Target, reactive intermediate/imine deaminase: MITPVTTDKAPKAIGPYSQAARAENFLFISGQISIDPSTNELQLFSGNATEQAKLVLKNLGAILASEKLTPNHVVKTTIFLKSMNDFAAINDVYANFFGTHKPARATVEVARLPKDVAVEIEAIACYT

Starting nanobody, numbered sequentially along the chain: EVQLVESGGGLVQAGGSLRLSCVASGITIKNDILAWYRQPPGNERDWVATINDDDAWYADSVKGRFTVSRDNAKNTLYLQMNSLEPEDTATYYCWDYDHFIWGQGTLVTVSS

Predicted starting complex, target first:
């Protein structure tokens, strides 16, 4: 059975997708961008990739928390970057969020991201 | 300066209790998702408990023995630890998911 997941503490879905979907023992989390969930407004921080990544990971964390999960339950992440020049800065924010936990990860540079953001992160988590 | 400061750690015998505090300064934790983690000597940091609004949940190893709570007026997160076991020996950290801040840690040692 596939169950959509929603929380008011993460950006509302504004299209044909769920914030996350639970299937069996896994949670599939939609790619997060730097939207402030309290205003539902995009926050570009003048193009600062570090500040965008903090908000992205906060949104990811809120979705995890809504399912009583933690960053330690994340098994896979994919990081989409507008520019690989931002990798080191984003990696520092990412490492701070996950602590010593190390999900499987891919990082790629892309031609364009939604709303011209600098970073998008999606994740897969595993219950227990 | 923005920081989280843990206190209340120490040496306690098995079966004993401790209450940890995590005091926030420079930020307000009222609406934040907050957690306790612990790092046993020589091991990775393990999740212990999370609180979001009035909802709290726990790692299986501590359920029924530990209680997380928050006092918004004191800007403080608590961890009440009862029926302590030697396996609970670790440095305990608080974490704020909203502000991306770890505390410095407080050591808990449980002797047999």

Every structure below, and every gain, loss or tie in binding, was computed rather than measured.

A quick pass on Phe100Leu predicted better binding than the starting design. In CDR3, Phe100 had rested against the target's helical residues Lys54, Leu57, Lys58, Val93 and Phe97. Leucine kept the packing on Lys54 and Phe97, along with a backbone hydrogen bond to target Asn96. The reduced packing did not explain the gain, though a smaller hydrophobic side chain may have fitted more easily. This variant became the current lead.

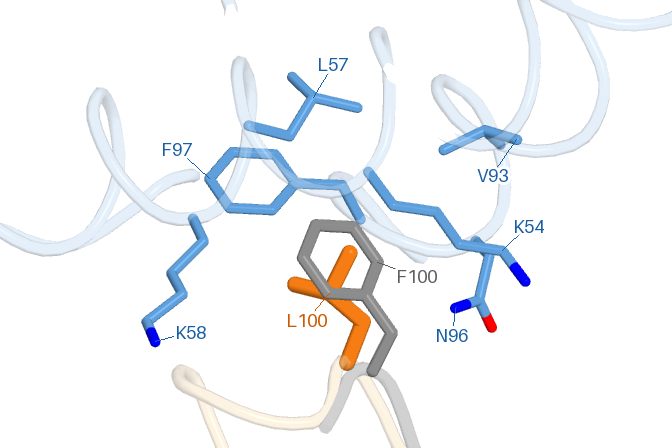
Phe100Leu, with the old side chain in gray, the new one in orange, and target Lys54, Leu57, Lys58, Val93, Asn96 and Phe97 in blue. Only one of the repeated predictions is pictured each time, with dashes for its possible hydrogen bonds; the text counts only contacts that most of the models share.

In the Trp57Gln/Asp98Glu variant, modelled binding was far weaker than in the current lead. Trp57 in CDR2 had packed against target Ala65 and Lys68 and hydrogen-bonded to the Lys68 backbone, while Asp98 in CDR3 had formed a salt bridge with target Lys58. No reliable complex emerged, and the two effects could not be separated.

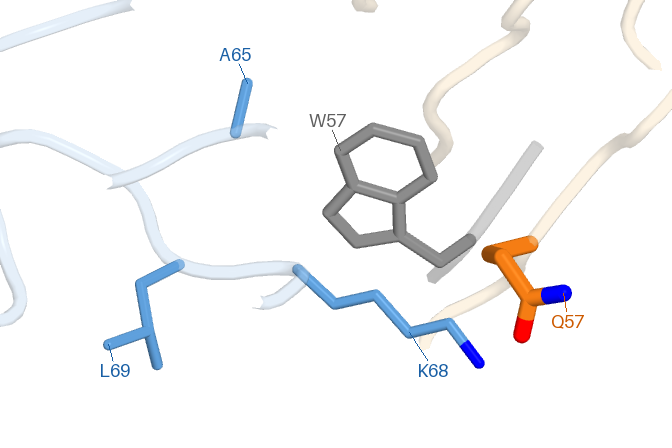
Trp57Gln beside target Ala65, Lys68 and Leu69.

Status of Tyr97Phe: predicted affinity stayed about level with the current lead. Either ring at this CDR3 position lay against target Gly61 and Pro71, suggesting that the hydroxyl contributed little. The mutation was not kept.

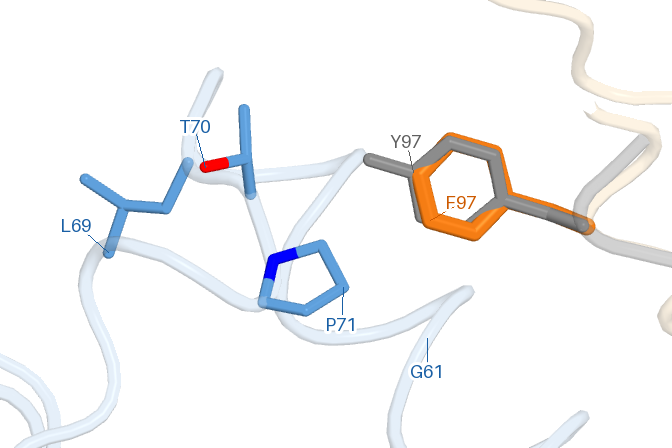
Tyr97Phe beside target Gly61, Leu69, Thr70 and Pro71.

With Ile33Lys, the nanobody was predicted to bind far less readily. Ile33 in CDR1 had covered target Ala62 and Ala65, a small nonpolar patch on a helix. The variant could not be placed with confidence and was dropped. Burying a charge there, near target Lys9, was probably costly.

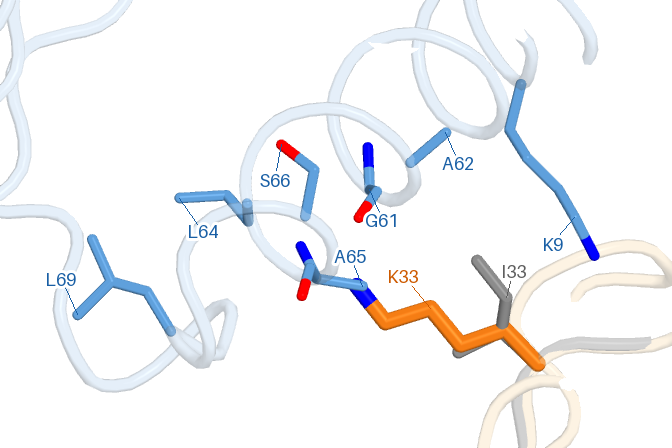
Ile33Lys laid onto the earlier pose, near target Lys9, Ala62 and Ala65.

A quick pass on Thr50Asp showed a large loss in computed binding. Thr50 in CDR2 had only grazed target Thr70, so lost contact hardly explained why the variant had no dependable binding position. A carboxylate may have been poorly solvated there, or may have disturbed the nanobody itself. Threonine stayed.

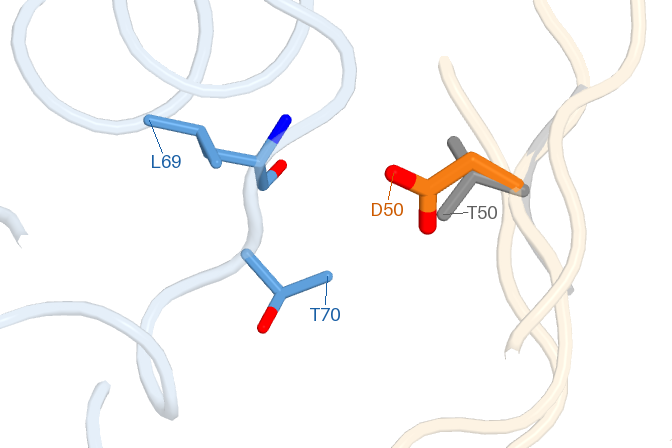
Thr50Asp laid onto the earlier pose, near target Leu69 and Thr70.

In the Trp57His/Leu100Ile variant, the predicted association was much weaker than in the current lead. The pair altered both the ring lying on target Ala65 and Lys68 and the leucine touching target Lys54 and Phe97. The resulting complex was too uncertain to show which contacts had suffered.

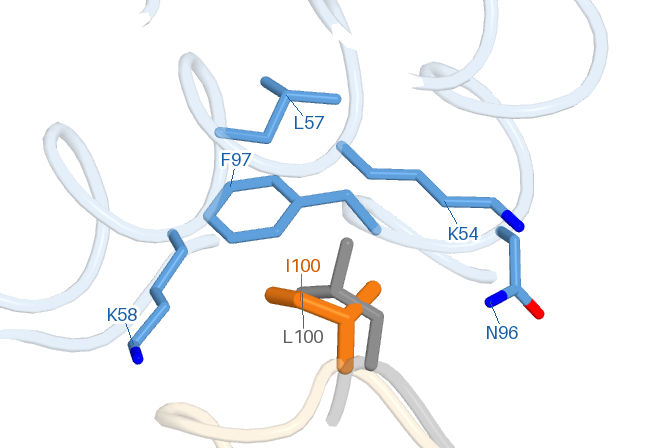
Leu100Ile from the double variant, with target Lys54, Leu57, Lys58, Asn96 and Phe97.

Status of Leu100Ile alone: computed affinity fell below that of the current lead. Isoleucine touched target Lys58 and Phe97 but gave up Lys54 and the backbone hydrogen bond to Asn96. Binder Asp98 also lost its salt bridge to Lys58. Branching next to the backbone may have shifted the loop, and leucine was retained. The steeper fall of the preceding pair suggested that Trp57His had added damage.

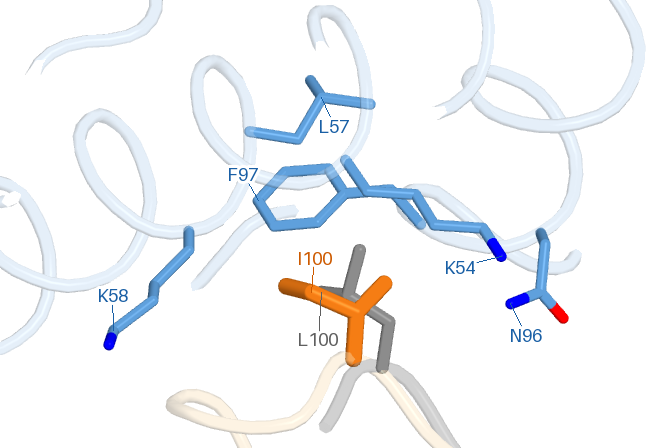
Leu100Ile among target Lys54, Leu57, Lys58, Asn96 and Phe97.

Carrying Asn31Gly/Trp57Phe, the nanobody was expected to bind more readily. Gly31 in CDR1 preserved the backbone hydrogen bond to target Lys9, which required no side chain. Phe57 still lay against target Lys68 but lost the Ala65 contact and, lacking the indole NH, the hydrogen bond to the Lys68 backbone. These contacts did not account for the gain, and neither mutation could be credited alone. Both entered the current lead.

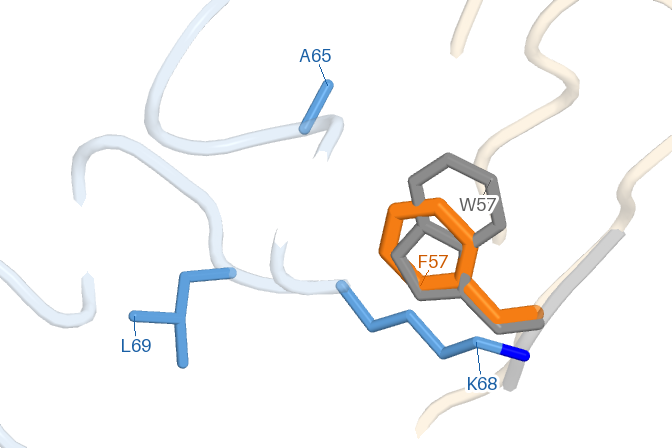
Trp57Phe beside target Ala65, Lys68 and Leu69.

A quick pass on Tyr97Thr predicted much better binding. Threonine stayed on target Gly61 and let go of Pro71. Elsewhere, framework Glu44 gained a hydrogen bond to target Thr100 and binder Leu100 gained packing against target Lys58, while binder Asp98 lost its salt bridge to that lysine. Removing the bulky ring may have let the nanobody settle differently against the helices, which the earlier phenylalanine would not have allowed. Thr97 was carried forward.

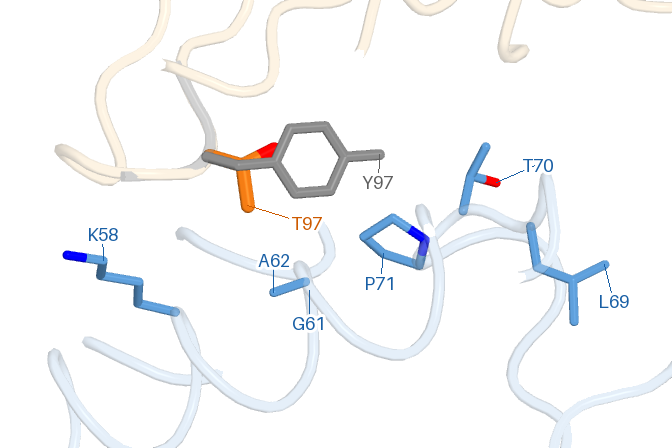
Tyr97Thr near target Lys58, Gly61, Ala62 and Pro71.

In the Leu100Ala variant, computed binding was far weaker than in the current lead. By then Leu100 sat against target Leu57 and Lys58, with its backbone bonded to target Asn96. Alanine gave no trustworthy arrangement, probably because a methyl group was too short to fill that space.

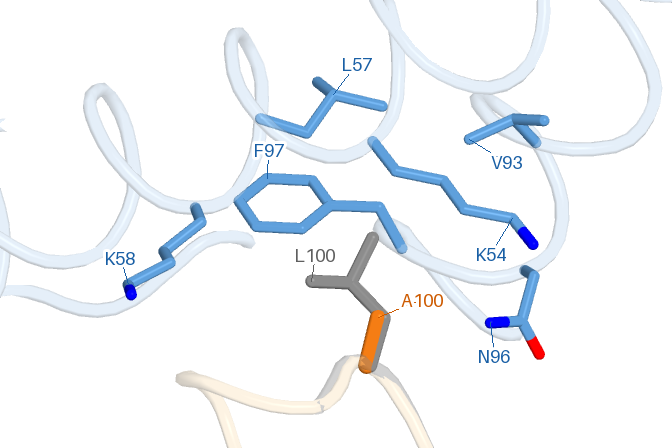
Leu100Ala laid onto the earlier pose, near target Leu57, Lys58, Asn96 and Phe97.

Status of Thr28Ser: modelled affinity was essentially unchanged. Neither residue at this CDR1 position made a steady contact with the target, consistent with a site outside the interface. The current lead kept threonine.

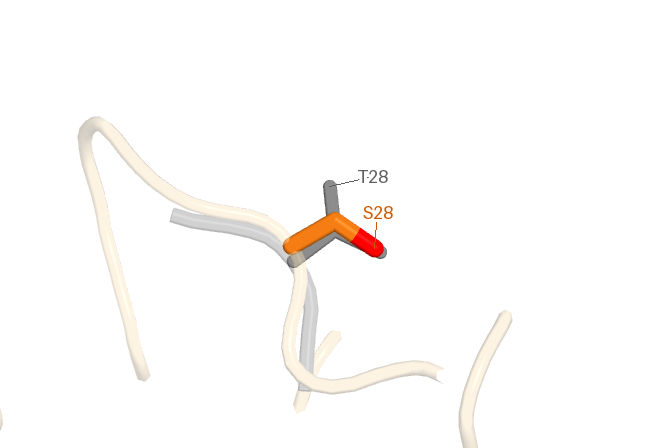
Thr28Ser, with no target residue close enough to be drawn.

With Trp95Tyr, the nanobody was predicted to engage the target much less readily. Trp95 in CDR3 had packed against target Phe97, and the variant found no convincing placement. Tyrosine, though aromatic, is smaller and may have failed to replace the indole's broad nonpolar face.

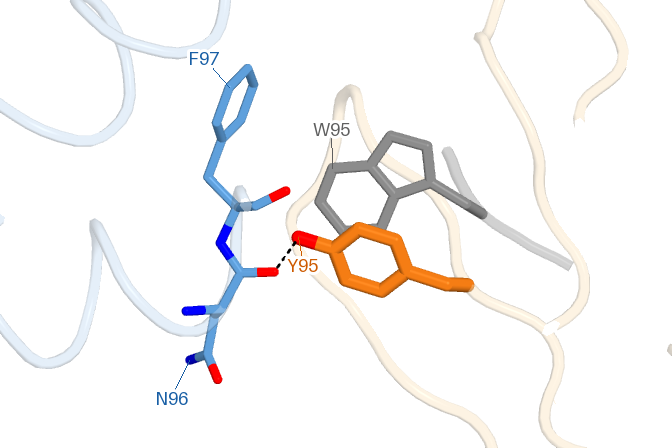
Trp95Tyr beside target Asn96 and Phe97.

A quick pass on Gly31Asp/Trp95Tyr gave a steep drop in predicted binding. The complex was too uncertain to trace either binder Gly31's bond to target Lys9 or the packing on target Phe97. Trp95Tyr had caused a large loss alone, so little could be concluded about aspartate.

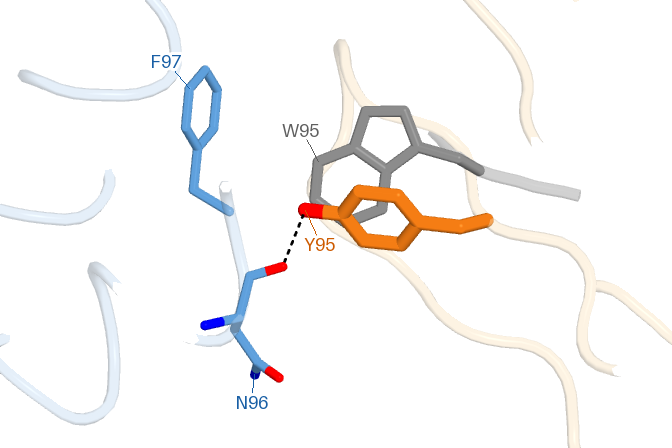
Trp95Tyr from the double variant, beside target Asn96 and Phe97.

In the Phe57Glu variant, the modelled interaction was far weaker than in the current lead. Phe57 had leaned on target Lys68. Glutamate could in principle have paired with that lysine, but no credible complex formed. The site seemed to favor a broad hydrophobic ring along the lysine over an opposite charge.

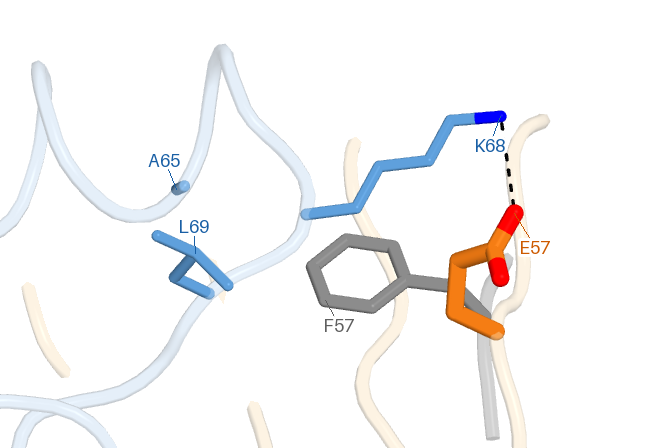
Phe57Glu beside target Ala65, Lys68 and Leu69.

Status of Gly31Phe/Asp98Glu: predicted affinity was greatly diminished. The pair added bulk where the binder's backbone met target Lys9 and lengthened the acid resting on target Lys58. Either could have crowded the interface, but there was no reliable structure to tell.

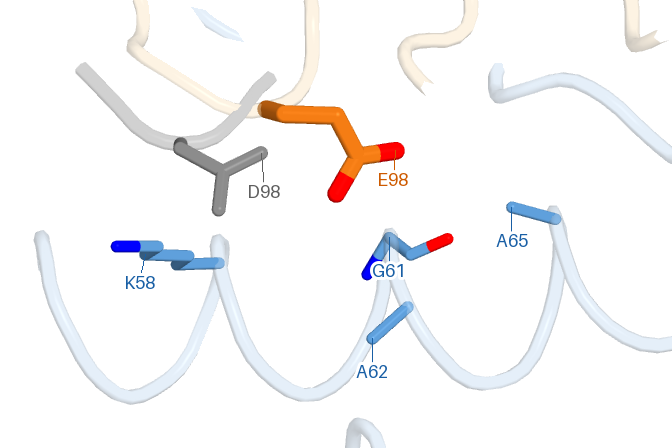
Asp98Glu near target Lys58, Gly61, Ala62 and Ala65.

Carrying Asp53Arg/Asp98His, the nanobody was expected to bind far less readily. Asp53 in CDR2 had formed a salt bridge with target Lys9, and Asp98 had touched target Lys58. Removing two acids beside lysines, and making one position positive, plausibly spoiled the charge match. The binding position was unresolved, as was each mutation's share.

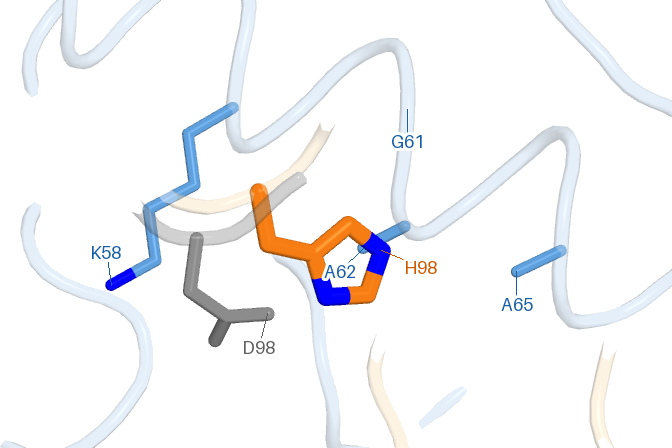
Asp98His near target Lys58, Gly61, Ala62 and Ala65.

A quick pass on Asp98His alone also predicted a large loss, with no well-defined complex. This mutation was therefore damaging enough without Asp53Arg. Although Asp98 no longer made a salt bridge in the current lead, its small size or negative charge apparently still mattered beside target Lys58.

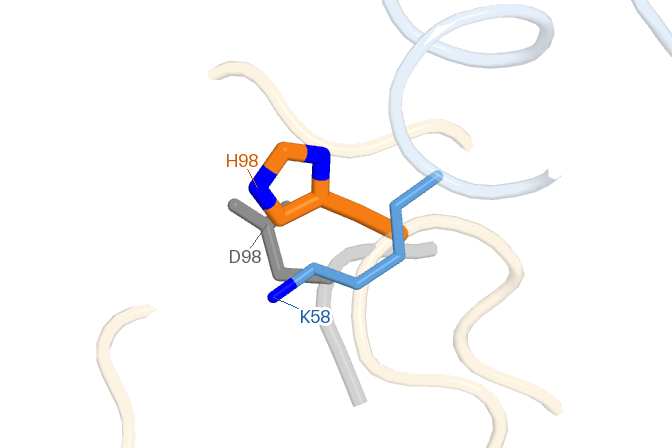
Asp98His beside target Lys58.

In the Asp98Glu variant, computed binding was much weaker than in the current lead. Glutamate packed against target Lys58 and restored the salt bridge, but binder Leu100 lost its contact with the same lysine. The extra methylene may have won an exposed ion pair at the expense of more useful packing. This mutation could also have accounted for the losses in both earlier pairs that contained it.

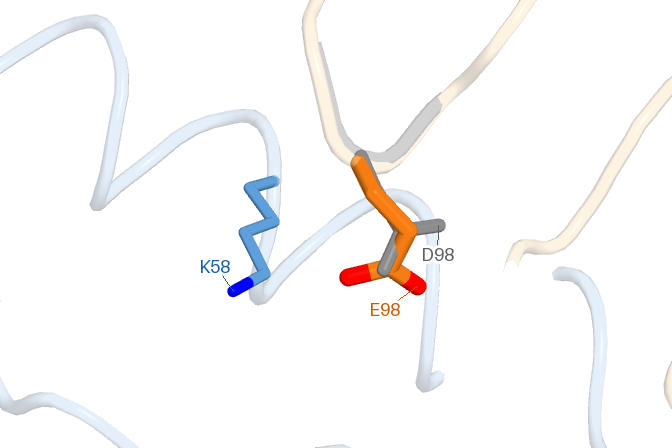
Asp98Glu beside target Lys58.

Status of Phe57Trp/Trp95Gln: predicted affinity fell far below that of the current lead. Trp57 regained target Ala65 and the hydrogen bond to the Lys68 backbone, while Gln95 only brushed target Asn96 and Phe97. Framework Trp47 picked up target Asn72, but binder Gly31 lost its bond to target Lys9, and binder Ile33 came away from Lys9 and Ala62. Since earlier leads had tolerated Trp57, losing the indole at position 95 was the likelier main cause, though Trp95Gln was never tested alone.

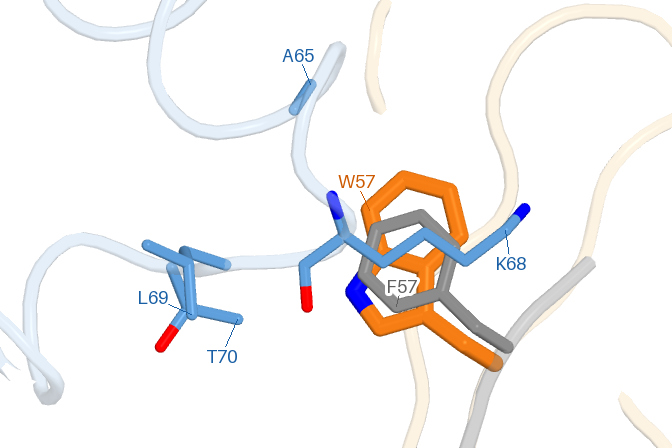
Phe57Trp beside target Ala65, Lys68, Leu69 and Thr70.

The best design overall carried Asn31Gly/Trp57Phe/Tyr97Thr/Phe100Leu. It was predicted to bind far better than the starting nanobody, and its interface was modelled with confidence.

Final sequence: EVQLVESGGGLVQAGGSLRLSCVASGITIKGDILAWYRQPPGNERDWVATINDDDAFYADSVKGRFTVSRDNAKNTLYLQMNSLEPEDTATYYCWDTDHLIWGQGTLVTVSS

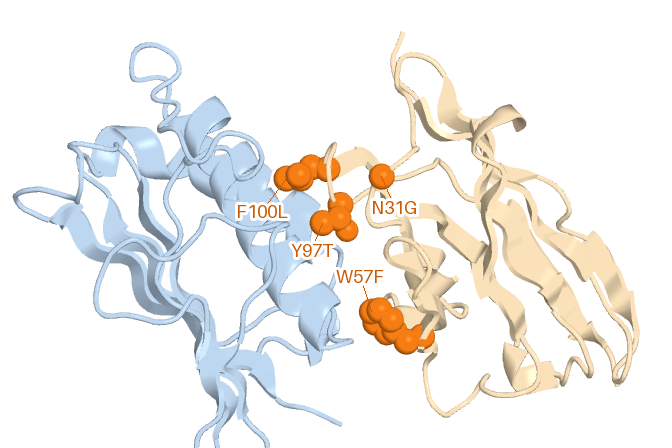
The whole final complex, with the target in pale blue, the binder in pale orange and the side chains that differ from the start as orange spheres.

The predictions favored a CDR3 with side chains closely sized to the target's helices. That meant tryptophan at binder position 95 against target Phe97, a small threonine at 97 over target Gly61, a short aspartate at 98 beside target Lys58, and leucine at 100 against target Leu57 and Lys58, with its backbone bonded to Asn96. Outside CDR3, they favored nonpolar Ile33 over target Ala62 and Ala65, neutral Thr50, and a hydrophobic ring at 57 along target Lys68, where phenylalanine did best in company with Gly31.

Around this core, binder Gly31, Asn52 and Asp53 held target Lys9, and binder Asp55 paired with target Lys68. From the framework, Glu44 and Arg45 bonded to target Thr100, Trp47 lay on target Thr70 and His73, and Trp102 bonded to the backbone of target Asn96. Most of these positions were never varied, so their individual worth remained unknown.

The predictions disfavored the charges tried at binder positions 33, 50 and 57, smaller replacements for Trp95, a bulky ring at 97, glutamate or histidine at 98, and a bulkier, beta-branched or very short residue at 100. An added salt bridge or hydrogen bond did not rescue variants that lost packing elsewhere.